Nanobody Changes at the Surface of an Acyl-CoA Transferase

The target is an acyl-CoA transferase from a Gammaproteobacteria bacterium; the sequence shown may be one domain of it.

Target sequence: MKNMFSTSCCTTPEEIRALLERAEDAVPQPRREREKPSVALVLHGPEIDIFAIGNYAKYKDIVDLAAKLDAYGIIDVKMCLSTMRRRGLDDDDVPPFVELVPYGPDEIERLKREGYIYL

Starting nanobody, numbered sequentially along the chain: DVQLVESGGGLVQPGGSLRLSCAASGRTFDLYIMGWFRQAPGKEREFVVAILPSGVTVDAVSLEGRFTISRDNAKNTVYLQINSLRPEDTAVYYCASLDYLNSKGIRDPEKYDYWGQGTLVTVSS

Here is the predicted structure of the unmutated complex.
């Protein structure tokens, strides 16, 4: 089953960590490489700052868990360029494993058409 | 900028265990992803395991959890514990480092910036 999670203006670091932990727990063999991510995480609120390189020291436990799950193909982390620009972040301010998408809401609609279901 | 020196290789019996060490020198050891790779005779270098700065680890799918990585940031050292050794584990084991900012491709040897000279592990047949 393909699932997605979209963030909002009020999403906290703890909620992101909990999502990542749920995604890891939902896959019986998280160490196995998968052909396709089981969860798409679309970041388009203020919580994108969690993945800003300048904030890494504060959020490294969350960022590294996301990097691990991305490496295993369990999660696909996507970030809205529109939100980045409003918050003063450039492409070089975000780790390379994070996919940059032009507009988070459009990406959510694209994922729905591909059969992703909201978590 | 970063120098890596592996140690701890040697000849071991099947079913045995071995602990490899990788001593790193450099300013920002705490911020590097540290990885272990291996290369058997006549084969390409393959990913074994990596550890991220927070201690989160990424394993190779095929190794069934027999390889455990840890890091000691106070000593600028990473360790590879290899259990239940098999003859097919015979290889030169390499330590490598990847700058956090280039984290895509954690399991891809071509993405790693610095490499040690390697330490040979031989498992008798």
């Amino acid at each position: 089953m393909k699932n997605m999670f979209s963030t909002s203006c009020c999403t906290t670091p703890e909620e992101i960590r909990a999502l990542l932990e749920r995604a890891e727990d939902a896959v019986p063999q998280p160490r196995r490489e998968r052909e396709k991510p089981s969860v798409a995480l679309v970041l388009h609120g203020p919580e994108i700052d969690i993945f800003a390189i300048g904030n890494y020291a504060k959020y490294k436990d969350i960022v590294d868990l996301a990097a691990k799950l991305d490496a295993y193909g369990i999660i696909d982390v996507k970030m809205c360029l529109s939100t980045m620009r409003r918050r003063g972040l450039d492409d070089d301010d975000v780790p390379p494993f994070v996919e940059l998408v032009p507009y988070g809401p459009d990406e959510i609609e694209r994922l729905k058409r591909e059969g992703y279901i909201y978590l | 900028d970063v120098q890596l020196v592996e140690s701890g290789g040697g000849l071991v019996q099947p079913g045995g265990s071995l602990r490899l060490s990788c001593a790193a020198s450099g300013r920002t050891f705490d911020l590097y992803i540290m990885g272990w790779f291996r290369q058997a005779p006549g084969k390409e270098r393959e990913f074994v395991v990596a550890i991220l700065p927070s201690g989160v680890t990424v394993d190779a799918v095929s190794l069934e959890g027999r390889f455990t990585i840890s890091r000691d940031n106070a000593k600028n050292t990473v360790y590879l514990q290899i259990n239940s050794l098999r003859p097919e584990d015979t290889a030169v084991y390499y330590c490598a480092s990847l700058d956090y900012l280039n984290s895509k491709g954690i399991r891809d040897p071509e993405k790693y910036d610095y490499w040690g000279q390697g330490t040979l592990v031989t498992v008798s047949s």

Structures and outcomes alike are computed here, so every change in binding described below is a prediction and not a measurement.

1. If P53N + L101I is made, the first change in CDR2 and the second in CDR3, predicted binding to the target is likely to be comparable. In the baseline, the binder's Pro53 rests against the target's Tyr56, and the binder's Leu101 sits against the target's Ile53. Asn53 keeps the Tyr56 contact and adds a hydrogen bond to the target's Lys60, while Ile101 stays on Ile53. The binder's Tyr100 also gains a hydrogen bond to the target's Asp64. A likely reading is that swapping one nonpolar side chain for another of equal size at 101 alters little, but the extra hydrogen bonds bring no predicted gain. The baseline is unchanged.

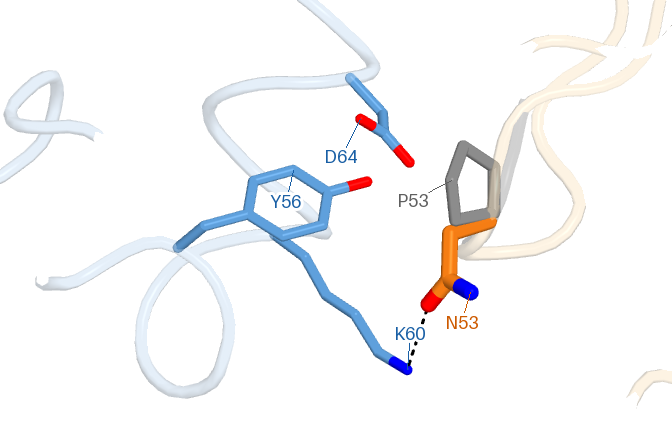
Close-up of P53N, with the old side chain in gray, the new one in orange and the target's Tyr56, Lys60 and Asp64 in blue. These views use one predicted model apiece and draw its polar contacts as dashes; a bond that most other predictions lack is treated as absent in the text.

2. Predicted binding after T57P, a change in CDR2, is much weaker. The binder's Thr57 makes only light contact with the target's Lys68 and Tyr72, so little is lost there directly. With Pro57 the model finds no placement of the binder that it can trust, and no new contacts can be read. Proline's rigid ring may restrict the loop that carries its neighbors, though this is an inference that the contacts cannot test. The starting design remains the baseline.

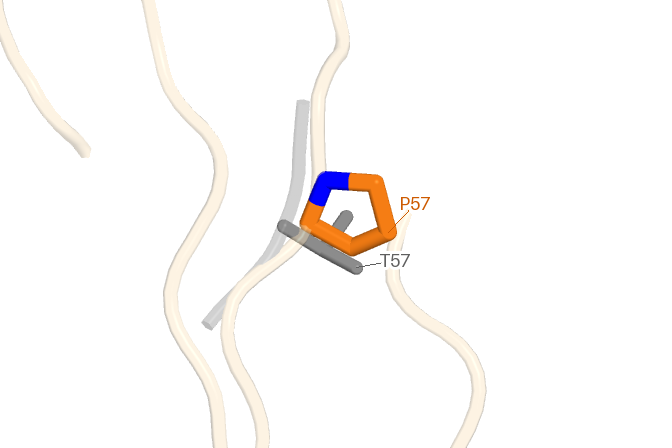
Close-up of T57P, where no target residue is close enough to be drawn.

3. L101I + R107G, both in CDR3, is worth a look, because it is predicted to impair binding to the target. The binder's Arg107 begins with a salt bridge to the target's Glu33, and its side chain hydrogen-bonds to the backbone of the target's Ala71. Gly107 has no side chain to do either, and it holds no lasting contact. Ile101 leaves Ile53 and only grazes the target's Pro95 and Pro96, while the binder's Ser103 gains contact with the target's Phe97. The lost charge pairing probably matters, but this pair alone cannot divide the blame. Neither change is kept.

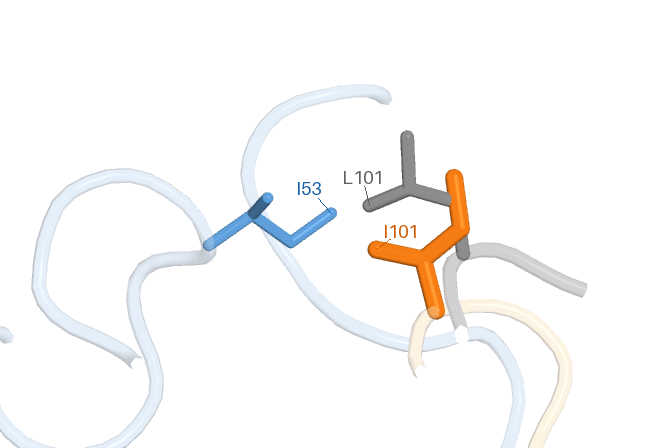
Close-up of L101I, with the target's Ile53 drawn.

4. Following S54Q, in CDR2, the complex with the target is predicted to be far less stable. The binder's Ser54 sits among the target's Lys60, Asp61 and Asp64, and it hydrogen-bonds to Asp64 through both its backbone and its side chain. Gln54 yields no dependable placement, so its own contacts are unknown. Glutamine is also polar but considerably larger, and the likeliest inference is that this close-fitting spot has little room for it. Ser54 stays in the baseline.

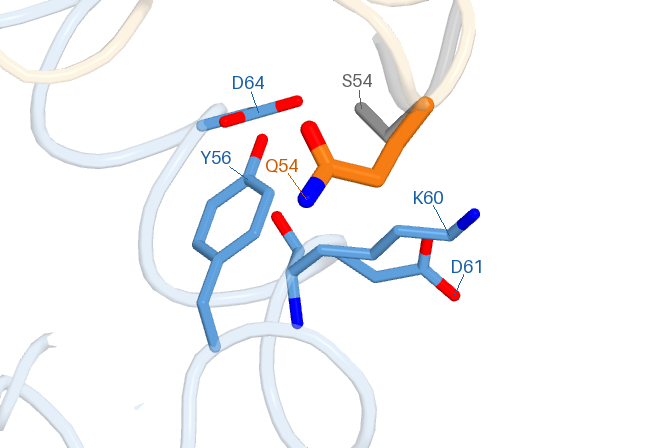
Close-up of S54Q, the variant laid onto the earlier design's pose, with the target's Tyr56, Lys60, Asp61 and Asp64 drawn.

5. If L52V is made in CDR2, predicted binding to the target is likely to be much poorer. The binder's Leu52 lies against the target's Asp64. Val52 is nonpolar too, but smaller, and the model again cannot settle on a pose. The smaller side chain may fill the space beside the target's helix less well, although without a trustworthy pose the contacts cannot confirm it. Leu52 is retained.

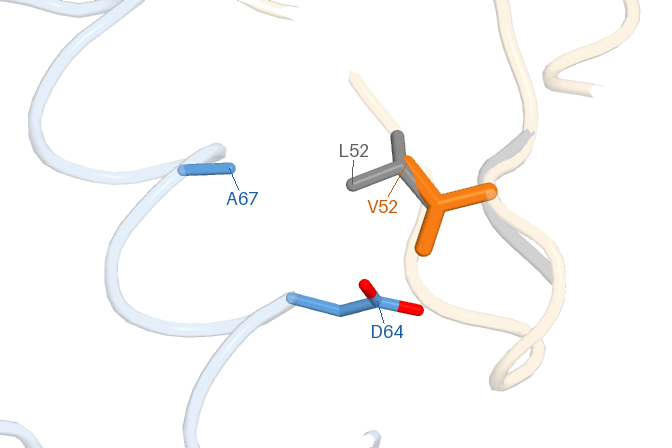
Close-up of L52V, the variant laid onto the earlier design's pose, with the target's Asp64 and Ala67 drawn.

6. Predicted binding after P53A + N102R, in CDR2 and CDR3 respectively, is about the same. Ala53 still touches the target's Tyr56, as Pro53 did, and its backbone adds a hydrogen bond to the target's Asp64. The binder's Asn102 starts with a faint contact to the target's Pro96; Arg102 reaches Ile53, Asp92 and Pro96 of the target, but just as faintly. One inference is that the preserved Tyr56 contact helps hold binding level, though two changes made together could also offset each other. The baseline carries on without them.

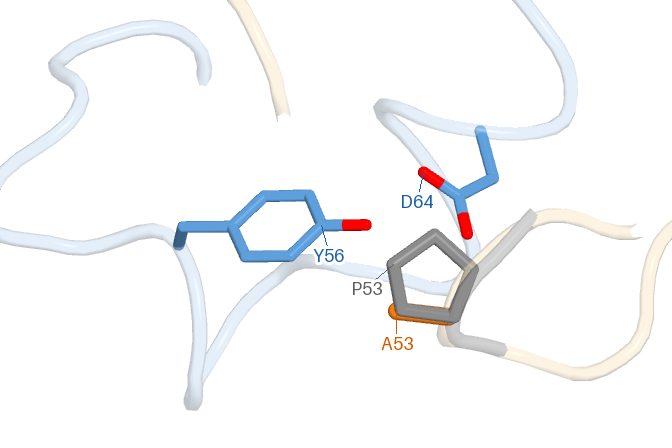
Close-up of P53A, with the target's Tyr56 and Asp64 drawn.

7. R107N, in CDR3, is worth a look, because it is predicted to impair binding to the target. Here position 107 changes alone. Arg107 gives up its salt bridge with the target's Glu33 and its hydrogen bond to the backbone of Ala71, and Asn107 settles on nothing in their place. The binder's Val61, in the framework, gains contact with the target's Pro30. Asparagine is polar but uncharged and shorter, so it probably cannot replace arginine's pairing with Glu33. Arg107 is kept.

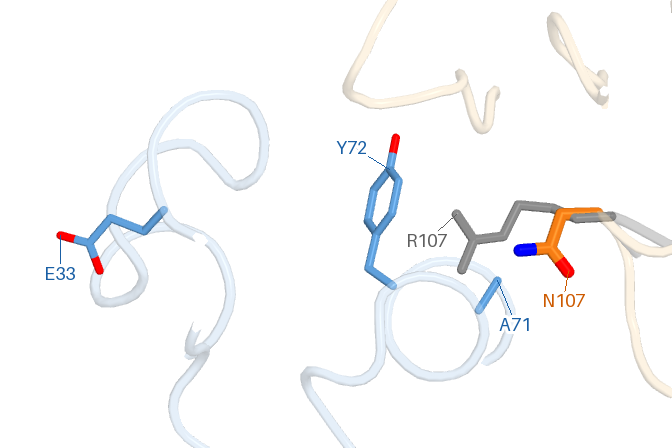
Close-up of R107N, with the target's Glu33, Ala71 and Tyr72 drawn.

8. Following L52F, in CDR2, the complex with the target is predicted to be more stable. Leu52 touched only the target's Asp64; Phe52 touches Asp64 and also Ala67. The binder's Tyr100 now lies against Asp64 and hydrogen-bonds to it as well. Phenylalanine's larger, aromatic side chain plausibly covers more of the target's helix, which agrees with the poor showing of the smaller valine. L52F is carried forward, and the design containing it becomes the new baseline.

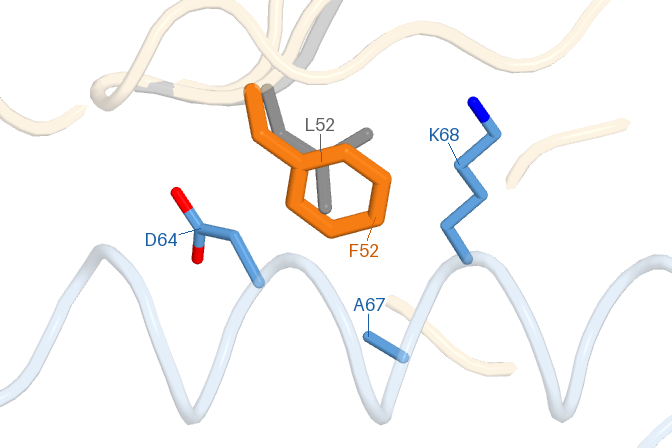
Close-up of L52F, with the target's Asp64, Ala67 and Lys68 drawn.

9. If P53L + S54Q is made in CDR2, predicted binding to the target is likely to be much poorer. Leu53 keeps the contact with the target's Tyr56. Gln54 still meets Lys60 and Asp61, and its backbone still bonds to Asp64, but the serine's side-chain hydrogen bond to Asp64 is gone. Phe52 gains Lys68 and Leu101 gains Pro95, whereas Val56 loses Leu65, Val58 loses Ala71 and Tyr100 loses its hydrogen bond to Asp64. Glutamine's greater size is again a plausible cause, since S54Q also did badly alone; the share due to P53L is unknown. The baseline stays with Pro53 and Ser54.

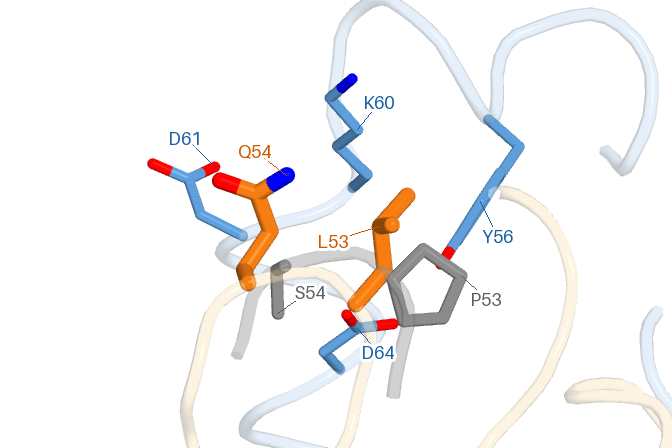
Close-up of S54Q and P53L, with the target's Tyr56, Lys60, Asp61 and Asp64 drawn.

10. Predicted binding after I106K, in CDR3, is much weaker. The binder's Ile106 lies near the target's Ala71, with only slight contact. Lys106 leaves the model without a reliable pose, so the new contacts explain nothing. A reasonable inference is that a charged side chain is poorly suited to a place beside nonpolar alanine. Ile106 remains.

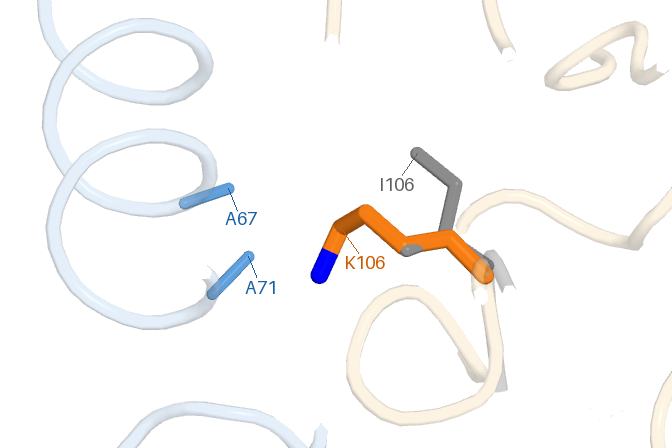
Close-up of I106K, with the target's Ala67 and Ala71 drawn.

11. R107N, tried again in CDR3 now that Phe52 is present, is worth a look, because it is predicted to impair binding to the target severely. In this baseline Arg107 is seen making its side-chain hydrogen bond to the backbone of Ala71, without the Glu33 salt bridge. Asn107 again finds no stable partner, and the binder's Lys104 loses contact with the target's Pro96. The shorter, neutral side chain probably cannot do arginine's work in this setting either. The baseline keeps Arg107.

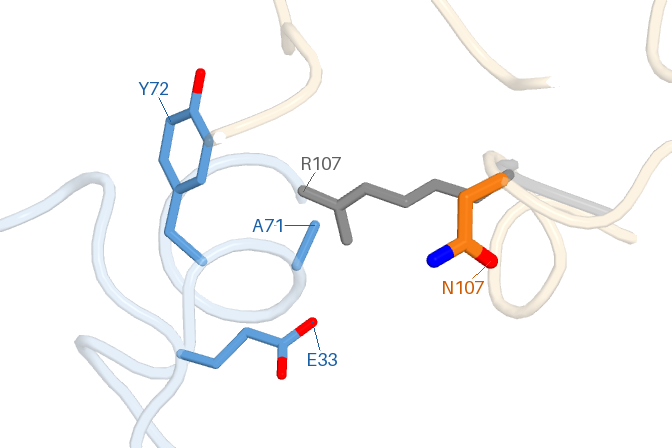
Close-up of R107N in the later baseline, with the target's Glu33, Ala71 and Tyr72 drawn.

12. Following S103T, in CDR3, the complex with the target is predicted to be less stable. Ser103 brushes the target's Pro96 and Phe97; Thr103 brushes Ala67 and Phe97 instead. Elsewhere, Val56 loses the target's Leu65 and Lys104 loses Pro96. Threonine is slightly bulkier than serine, and that extra size may disturb the neighboring contacts. Ser103 stays.

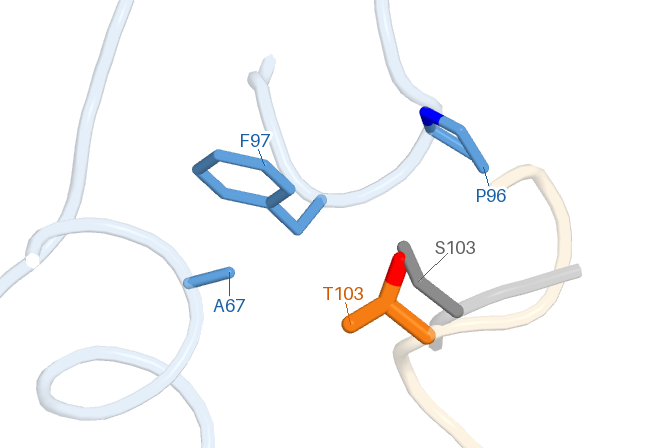
Close-up of S103T, with the target's Ala67, Pro96 and Phe97 drawn.

13. If Y100V + L101A is made in CDR3, predicted binding to the target is likely to be better. Tyr100 had touched the target's Tyr56, Val63 and Asp64, with a hydrogen bond to Asp64; Val100 keeps only Tyr56. Ala101 stays on Ile53. The binder's Leu31, in CDR1, gains Tyr56, and Arg107 gains Tyr72 but loses its bond to the Ala71 backbone. Lys104 loses a salt bridge with the target's Asp70. With so many contacts lost, the list does not explain the gain, nor does it show which change is responsible. Both are carried forward, and the new baseline holds Phe52, Val100 and Ala101.

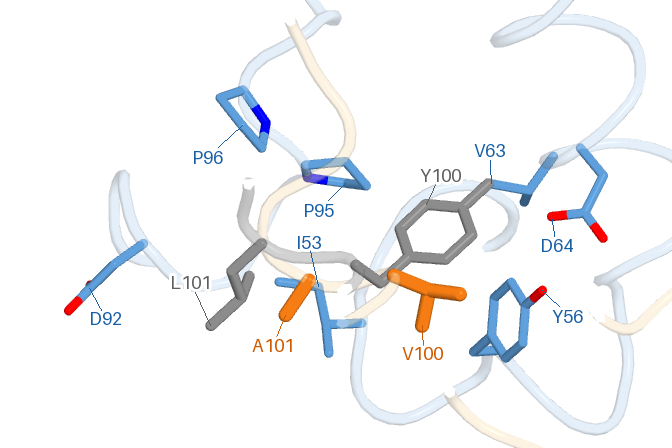
Close-up of Y100V and L101A, with the target's Ile53, Tyr56, Val63, Asp64, Asp92, Pro95 and Pro96 drawn.

14. Predicted binding after R107L, in CDR3, is weaker. Arg107 now has its salt bridge with Glu33 and a contact with Tyr72, and Leu107 retains neither. Phe52 gains Lys68 and Lys104 regains its salt bridge with Asp70, but Val58 loses Ala71, Ala101 loses Ile53 and Lys104 loses Pro96. Leucine is sizeable but has no charge to offer Glu33, which is the probable weakness. Arg107 holds its place in the baseline.

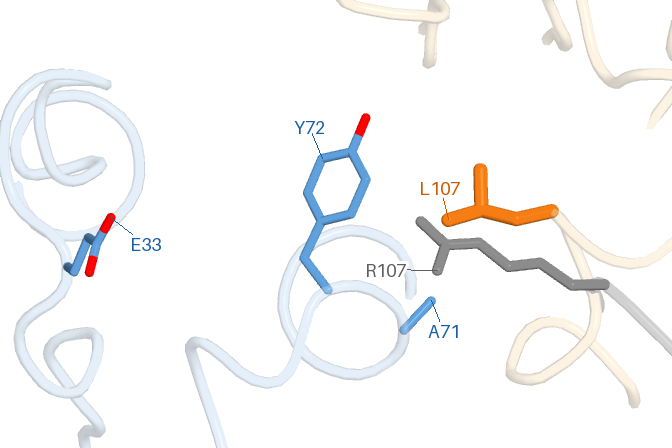
Close-up of R107L, with the target's Glu33, Ala71 and Tyr72 drawn.

15. V58L + R107L, in CDR2 and CDR3, is worth a look, because it is predicted to impair binding to the target. The binder's Val58 touches the target's Lys68, Ala71 and Tyr72; Leu58 keeps Lys68 and Tyr72. Leu107 again lacks any lasting contact, and the other shifts match those seen with R107L alone. The missing charge at 107 is a likely cause, while the effect of V58L by itself remains unknown. Neither change is adopted.

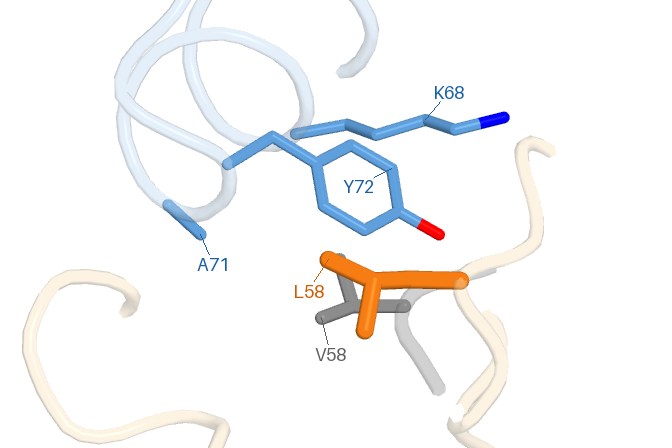
Close-up of V58L, with the target's Lys68, Ala71 and Tyr72 drawn.

The best design overall is therefore the one from round 13, carrying L52F, Y100V and L101A. Its predicted binding is far better than the starting nanobody's.

Final nanobody sequence: DVQLVESGGGLVQPGGSLRLSCAASGRTFDLYIMGWFRQAPGKEREFVVAIFPSGVTVDAVSLEGRFTISRDNAKNTVYLQINSLRPEDTAVYYCASLDVANSKGIRDPEKYDYWGQGTLVTVSS

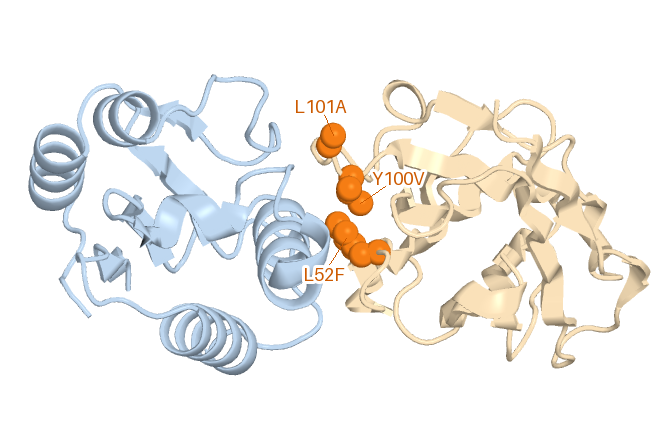
The whole final complex, with the target in pale blue, the binder in pale orange and the side chains that differ from the start as orange spheres.

What this target wants from a binder, as far as the predictions favor anything, is a close fit along the helix around Asp64 and a positive charge for Glu33. At binder position 52 they favor a large aromatic side chain: phenylalanine does better than leucine, and valine much worse. Position 54 favors small, polar serine, which bonds to Asp64; glutamine does badly both alone and beside P53L. Position 107 favors arginine, since asparagine and leucine each weaken binding when changed alone, and glycine does so in a pair.

Other positions call for restraint. The predictions favor nonpolar isoleucine over lysine at 106, serine over threonine at 103, and avoiding proline at 57. Position 53 looks tolerant, as asparagine and alanine each held level in a pair, but leucine was tried only beside the harmful S54Q. Small nonpolar residues at 100 and 101 are favored together, with their separate effects unresolved. It would also be unwise to judge a change by counting its contacts: added hydrogen bonds brought no gain in round 1, and the Y100V + L101A pair improved predicted binding while giving several contacts up.